The target is a PIN domain-containing protein from Bacteroidota.

Target sequence: MGKSYLIDTNVFTKYIQGELSEKGDELLDNIFNTFSCKISVITRIELLSWNTNPTTLSLIEEFINISEEFGLTEDVIGKTSEIRRNLKVRLPDAVIAATAFVNDLILISDNDSDFGKIPSLRYINPTKLK

Starting nanobody, numbered sequentially: EVQLVESGGGVVQPGGSLRLSCAASGFNFSMSVMSWVRQAPGKGPEWVSSIAGPQDTTLYADSVKGRFTISRDNSKNTLYLQMNSLRPEDTALYYCARDGPSLDPGDPGGRYRHSSQGTLVTVSS

Predicted structure:
Amino acid sequence: MGKSYLIDTNVFTKYIQGELSEKGDELLDNIFNTFSCKISVITRIELLSWNTNPTTLSLIEEFINISEEFGLTEDVIGKTSEIRRNLKVRLPDAVIAATAFVNDLILISDNDSDFGKIPSLRYINPTKLK
Amino acid sequence: EVQLVESGGGVVQPGGSLRLSCAASGFNFSMSVMSWVRQAPGKGPEWVSSIAGPQDTTLYADSVKGRFTISRDNSKNTLYLQMNSLRPEDTALYYCARDGPSLDPGDPGGRYRHSSQGTLVTVSS
Repeated sequence: MGKSYLIDTNVFTKYIQGELSEKGDELLDNIFNTFSCKISVITRIELLSWNTNPTTLSLIEEFINISEEFGLTEDVIGKTSEIRRNLKVRLPDAVIAATAFVNDLILISDNDSDFGKIPSLRYINPTKLK
Repeated sequence: EVQLVESGGGVVQPGGSLRLSCAASGFNFSMSVMSWVRQAPGKGPEWVSSIAGPQDTTLYADSVKGRFTISRDNSKNTLYLQMNSLRPEDTALYYCARDGPSLDPGDPGGRYRHSSQGTLVTVSS
């Protein structure tokens, strides 16, 4: 599959908690099995900020390790600023959306209220896949 | 379709050993927290041990530390529990589970997304 996916923090945590739909689980399993997982540096920060048990921390570390990470390039910064001028989106979410835009990625997130209102953003909510 | 099938139960004398196996399919085994759980007659489920992550990070209930060893082979999607120095109080139905762990740091176990039917371990003279 030639598609690349940007996965946010909540999707990963829901995946390990069993809170995605069956089709959402299948999507994530395929992404992990094909090593096509990408994250924003924002996502790494959020995941590393969780204080949780050792086995969950071990899964978080594995997820980060297998993922390609995208940082704050000039293109991402510019697009983040544009999104923030035009929409009320929190800064971390704007960075994530901008990262998906400039790198031609499909955003995987459960935050319909913020990401659903961003025009032309390719976006999948794996809690609602059927 | 998720499947978890365990084996290796039986009758053993106190001080003896058993090795349980659990074959898994239908989900990403290596990206899951896998757990062993036991249920003694007339009691509720008791978490025994968990394993996760690329370095096979393990956790054990205090009642089994030093006697039981959890391990897995991700290439075979198989979970193991080596039980040594068995005691009569270890008698229980043992099952494996795909754990849905709590992200709360005070809660080492979670909800079991999928579990096997169980294999009986009886420790008696």

All structures and outcomes here come from a structure prediction model, and none has been tested experimentally.

## Mutant 1: T57F, L103Q, R113F

Together, T57F, L103Q and R113F make the binder underperform the starting design in silico by a wide margin. Originally, Thr57 hydrogen-bonds to target Ser58, Leu103 rests against target Thr13, and Arg113 forms a salt bridge with target Asp25. The mutant has no reliable pose. Phenylalanine can replace neither polar interaction, but the effects of the three mutations cannot be separated.

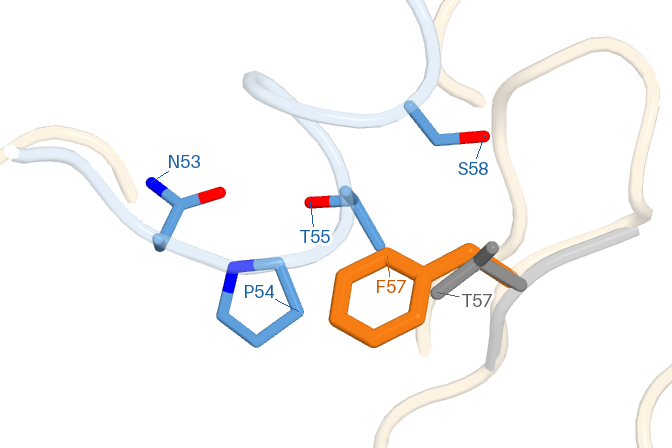
T57F overlaid on the earlier pose near target Pro54 and Ser58, with the old side chain gray, the new one orange and target residues blue. Here and below, any dashes link polar atoms that lie close in one sampled model; the text goes by what most predictions agree on, which may be fewer bonds.

## Mutant 2: V33L, L59Y, R113Y

Predicted affinity decreases sharply with V33L, L59Y and R113Y. In the starting design, binder Val33 and Leu59 both lie against target Thr55. Larger side chains may crowd that patch, and Tyr113 lacks the charge to pair with target Asp25. With no dependable pose, both explanations remain inferences.

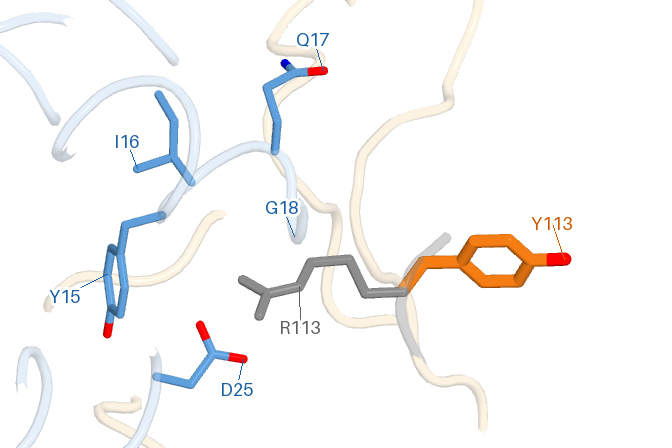
R113Y on the earlier pose, near target Tyr15, Gly18 and Asp25.

## Mutant 3: P101E

P101E underperforms in silico. The backbone of binder Pro101 hydrogen-bonds to target Gln17, whereas the mutant cannot be placed with confidence. Proline restricts backbone motion, so replacing it may unsettle the loop in this particular sequence context.

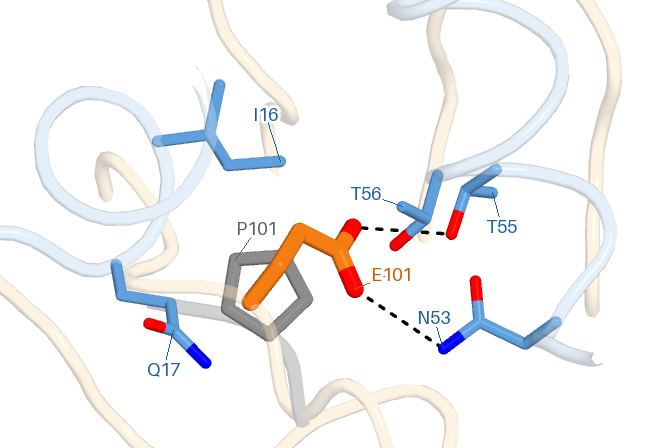
P101E with target Ile16, Gln17, Thr55 and Thr56.

## Mutant 4: N28D, S30K, V33A

Combining N28D, S30K and V33A greatly decreases predicted affinity. Beforehand, Asn28 hydrogen-bonds to target Asn33, Ser30 grazes target Leu59 and Glu62, and Val33 sits against target Thr55 and Leu59. Alanine would cover less of that helix, though the mutant's pose is uncertain and either new charge could also contribute.

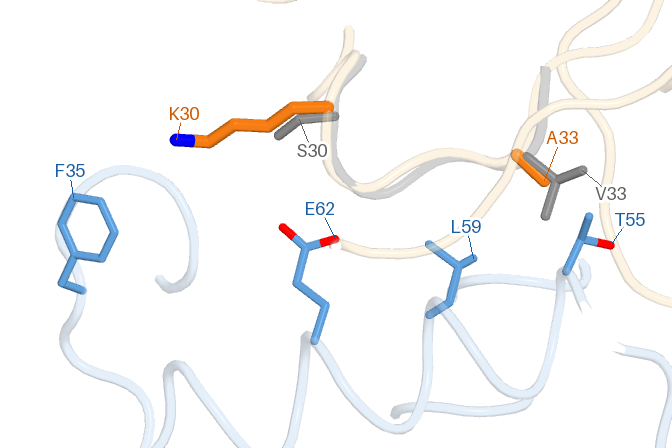
V33A and S30K on the earlier pose, beside target Thr55, Leu59 and Glu62.

## Mutant 5: T57Y, S102T, L103I

The mutant carrying T57Y, S102T and L103I strongly underperforms in silico. Binder Ser102 and Leu103 use their backbones to hydrogen-bond to target Asn53 and Thr52, respectively. Two adjacent beta-branched residues might distort this stretch, while tyrosine may be too long to keep the bond from position 57 to target Ser58. No trustworthy pose emerges to test either idea.

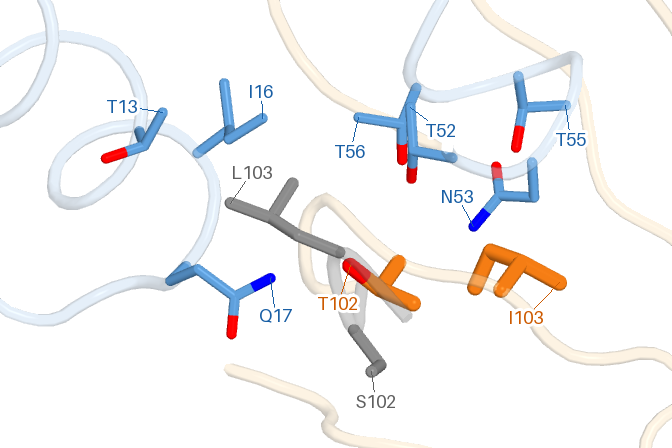
L103I and S102T on the earlier pose, near target Thr13, Thr52 and Asn53.

## Mutant 6: V33T

V33T alone brings a large decrease in predicted affinity. Threonine has nearly the shape of valine but exchanges a methyl for a hydroxyl. The binder no longer docks convincingly, which suggests that its contact with target Thr55 and Leu59 needs a nonpolar surface.

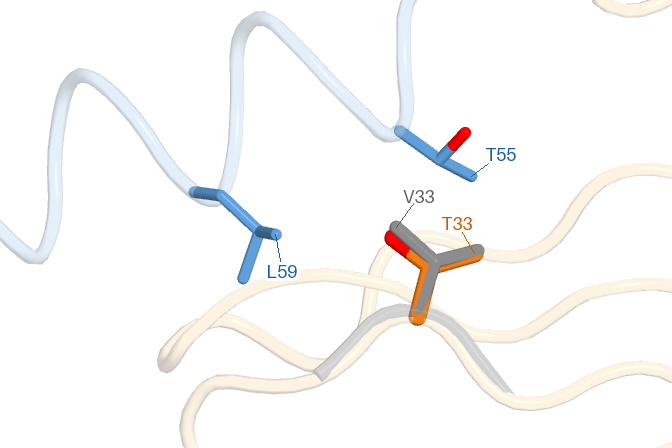
V33T on the earlier pose, facing target Thr55 and Leu59.

## Mutant 7: A52L

With A52L, the binder underperforms heavily in silico. The methyl of Ala52 fits against target Thr55 and Leu59, the same patch that binder Val33 covers. Leucine probably needs more room than this spot offers, although the mutant's placement is too uncertain to show a clash.

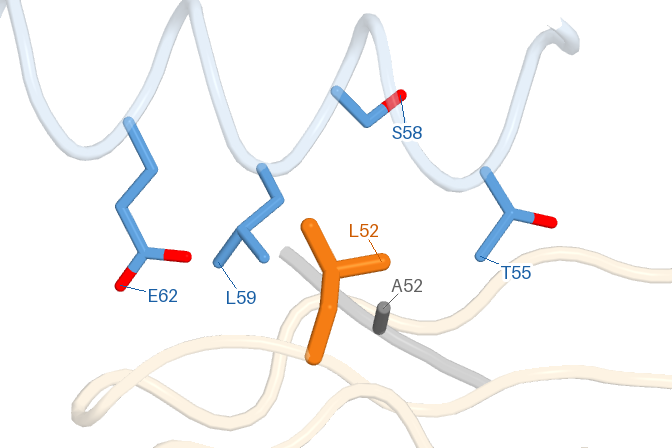
A52L beside target Thr55, Ser58, Leu59 and Glu62.

## Mutant 8: S32F, R98T, S102G

A steep decrease in predicted affinity follows S32F, R98T and S102G. Ser32 only brushes target Leu59, as Arg98 does target Tyr15, and glycine could in principle keep the backbone bond from position 102 to target Asn53. These contacts do not explain the result, and the mutant yields no reliable complex.

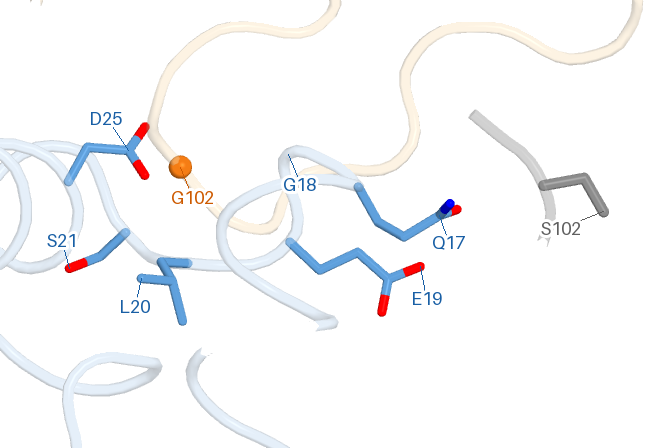
S102G on the earlier pose, with target Gln17, Gly18, Glu19 and Asp25.

## Mutant 9: S102N

S102N leaves predicted affinity essentially unchanged. Asn102 keeps the hydrogen bond to target Asn53, plausibly because it runs through the binder's backbone. Two other backbone bonds, from Pro101 to target Gln17 and from Asp107 to target Asn53, disappear at no evident cost. The starting sequence remains the working design.

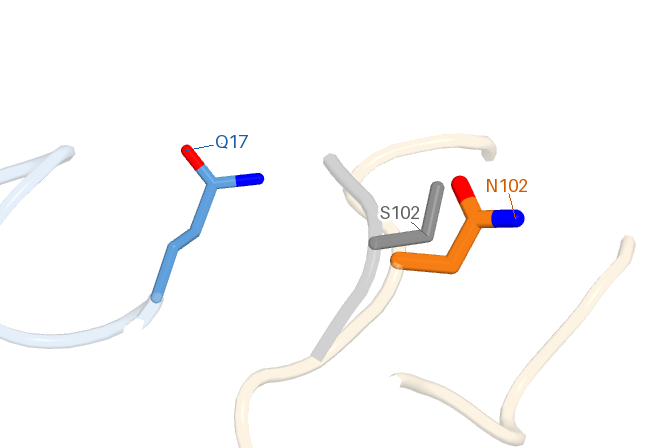
S102N with target Gln17.

## Mutant 10: N28S, G100A, P101A

The combination of N28S, G100A and P101A outperforms the working design in silico. Position 28 trades its hydrogen bond to target Asn33 for a backbone bond to target Asp29 and contact with target Phe32. Ala100 rests on target Gln17, which glycine hardly reached. Ala101 lies against target Ile16 and forms a backbone-to-backbone hydrogen bond with it, replacing the proline's bond to Gln17.

Elsewhere, binder Met31 gains target Phe12, binder Pro54 gains target Glu61, and the Ser102 backbone bonds to target Thr56, while binder Leu59 loses target Pro54. The interface seems to settle differently, though no single mutation can be credited. All three are carried forward.

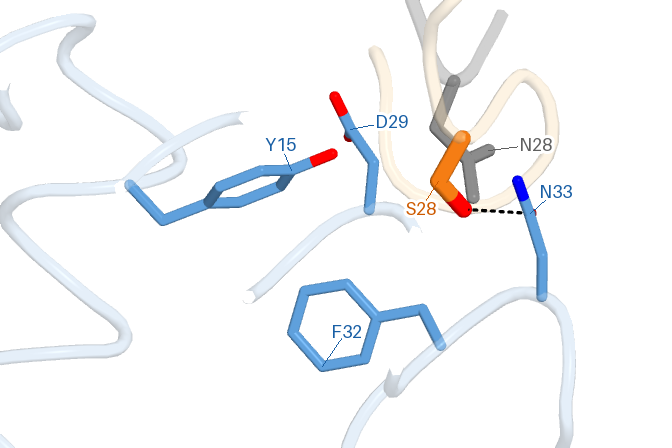
N28S among target Tyr15, Asp29, Phe32 and Asn33.

## Mutant 11: S28Y

S28Y markedly underperforms the new working design in silico. Tyrosine reaches target Phe32, Phe35 and Ile66 and hydrogen-bonds to target Glu62, but the backbone bond to target Asp29 is gone. Binder Leu59, Ser102 and Leu103 also lose contacts with target Thr55, Thr56 and Gln17, respectively. The ring may win its local packing by displacing the rest of the binder.

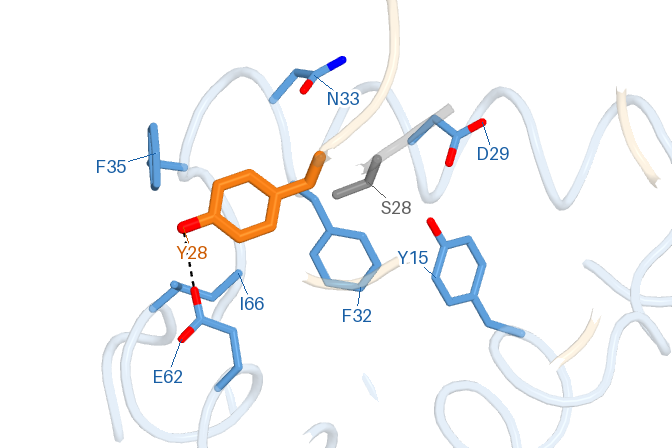
S28Y with target Asp29, Phe32, Phe35, Glu62 and Ile66.

## Mutant 12: M31I

Predicted affinity decreases drastically with M31I. Met31 nestles among target Phe12, Phe32, Glu62, Phe63 and Ile66, a largely hydrophobic pocket, and the mutant finds no convincing pose. Isoleucine is also nonpolar but is shorter and branched, so methionine's reach and flexibility probably matter.

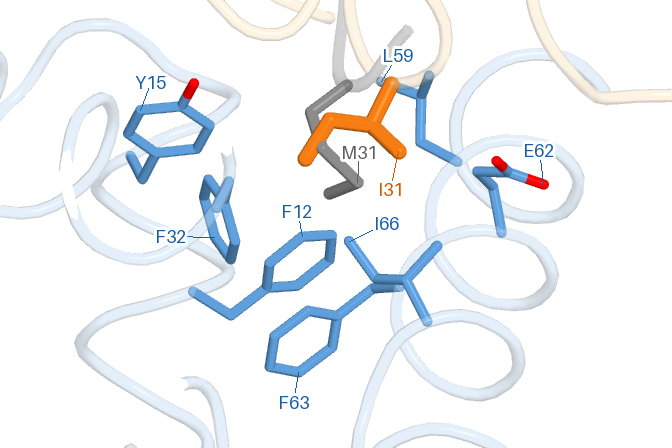
M31I amid target Phe12, Phe32, Phe63 and Ile66.

## Mutant 13: S28M

S28M underperforms by a large margin in silico. Methionine touches target Phe32 and Phe35 but, like tyrosine, gives up the backbone bond to target Asp29. Both results suggest that a small residue permitting this bond is worth more than added hydrophobic contact.

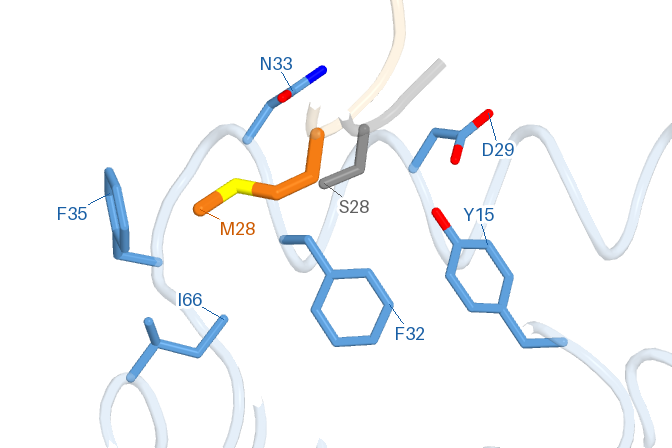
S28M near target Asp29, Phe32 and Phe35.

## Mutant 14: S30I

S30I increases predicted affinity. Where serine only skims target Leu59 and Glu62, isoleucine packs against Glu62. Glutamate has nonpolar carbons beneath its charged tip, and covering them may account for the gain. Ile30 joins the working design.

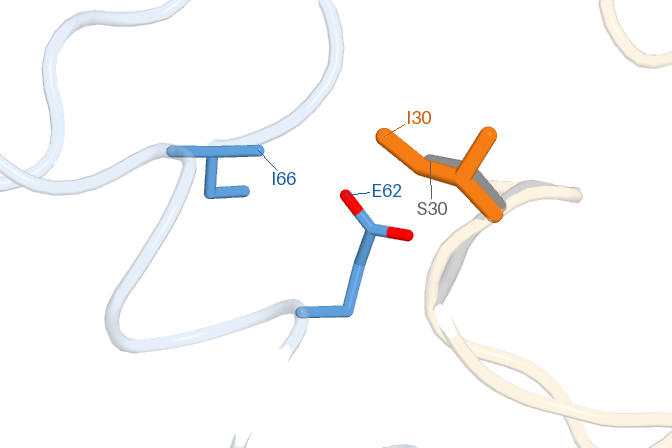
S30I beside target Glu62 and Ile66.

## Mutant 15: A101E

With A101E, the binder outperforms the working design in silico. Glu101 retains the packing and backbone bond with target Ile16. It also lies against target Thr55 and hydrogen-bonds to that residue and to both the side chain and backbone of target Thr56. These additions appear to outweigh a lost backbone bond from binder Asp104 to target Asn53, and the mutation is kept.

The same glutamate decreases predicted affinity in mutant 3. The intervening mutations at positions 28, 30 and 100 presumably let it fit here.

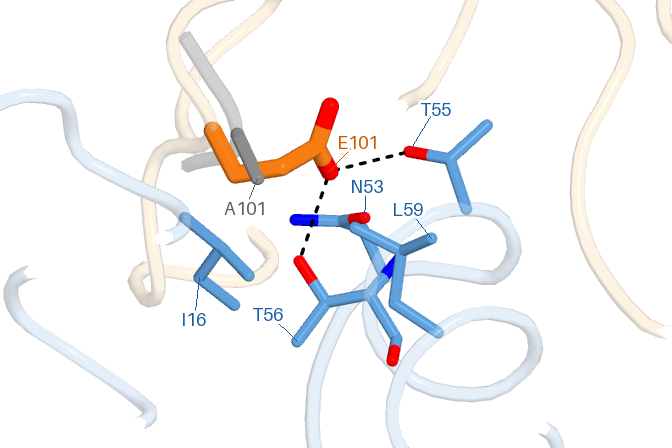
A101E with target Ile16, Asn53, Thr55 and Thr56.

## Mutant 16: I30L, A52S, T57V

The mutant with I30L, A52S and T57V performs on a par with the working design in silico. Leu30 still covers target Glu62. Val57 exchanges the hydrogen bond to target Ser58 for contact with target Pro54 and Thr55, while binder Ser52 and Asp56 now bond to Ser58.

The Ser102 backbone gains a bond to target Thr52, but Asp56 approaches the like-charged target Glu61, and binder Met31 and Pro54 lose target Ile66 and Glu61, respectively. Gains and losses seem to cancel, and these mutations are not kept.

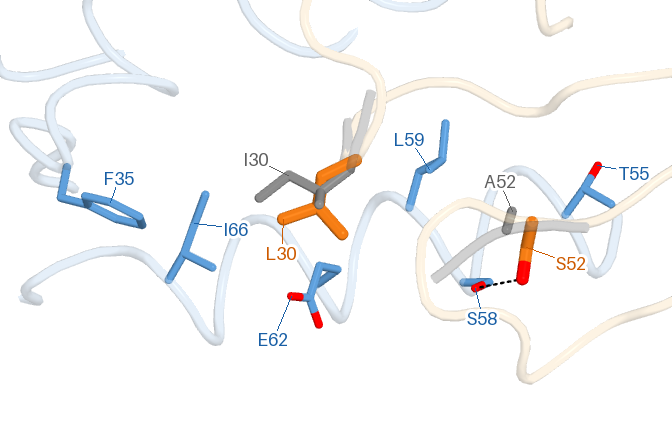
I30L and A52S near target Thr55, Ser58, Leu59 and Glu62.

## Final design

The best design carries N28S, S30I, G100A and P101E. It far outperforms the starting design in silico, and its interface is predicted with confidence.

Final sequence: EVQLVESGGGVVQPGGSLRLSCAASGFSFIMSVMSWVRQAPGKGPEWVSSIAGPQDTTLYADSVKGRFTISRDNSKNTLYLQMNSLRPEDTALYYCARDAESLDPGDPGGRYRHSSQGTLVTVSS

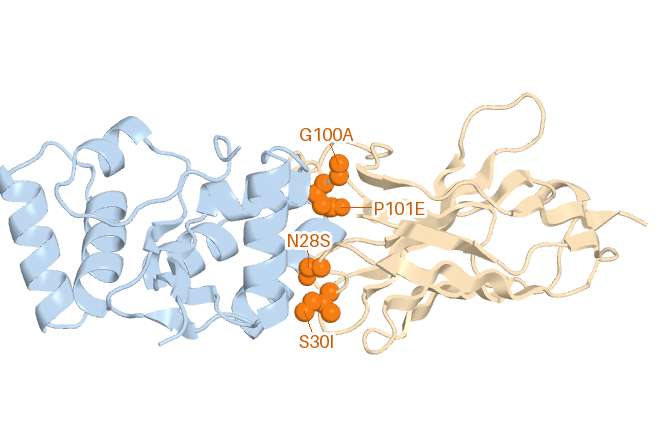
The final complex, with the target pale blue, the binder pale orange and side chains that differ from the start as orange spheres.

## What the target wants from a binder

The predictions favor a flexible methionine at binder position 31, reaching the pocket around target Phe12, Phe32 and Phe63. Beside it, they favor an aliphatic residue at 30 against target Glu62 and a small serine at 28 whose backbone bonds to target Asp29. Position 33 does best with nonpolar valine against target Thr55 and Leu59.

In the long binder loop, glutamate at 101 is favored for bonding to target Thr55 and Thr56 once Ser28, Ile30 and Ala100 are present. The best design also keeps the backbone bonds from 102 and 103 to target Asn53 and Thr52, and the salt bridge from Arg113 to target Asp25, although no mutant isolates their contributions.

The predictions argue against bulk at 28 or 52, a branched isoleucine at 31 and a hydroxyl at 33. They also disfavor extra hydrophobic contact that comes at the expense of the backbone bond to target Asp29.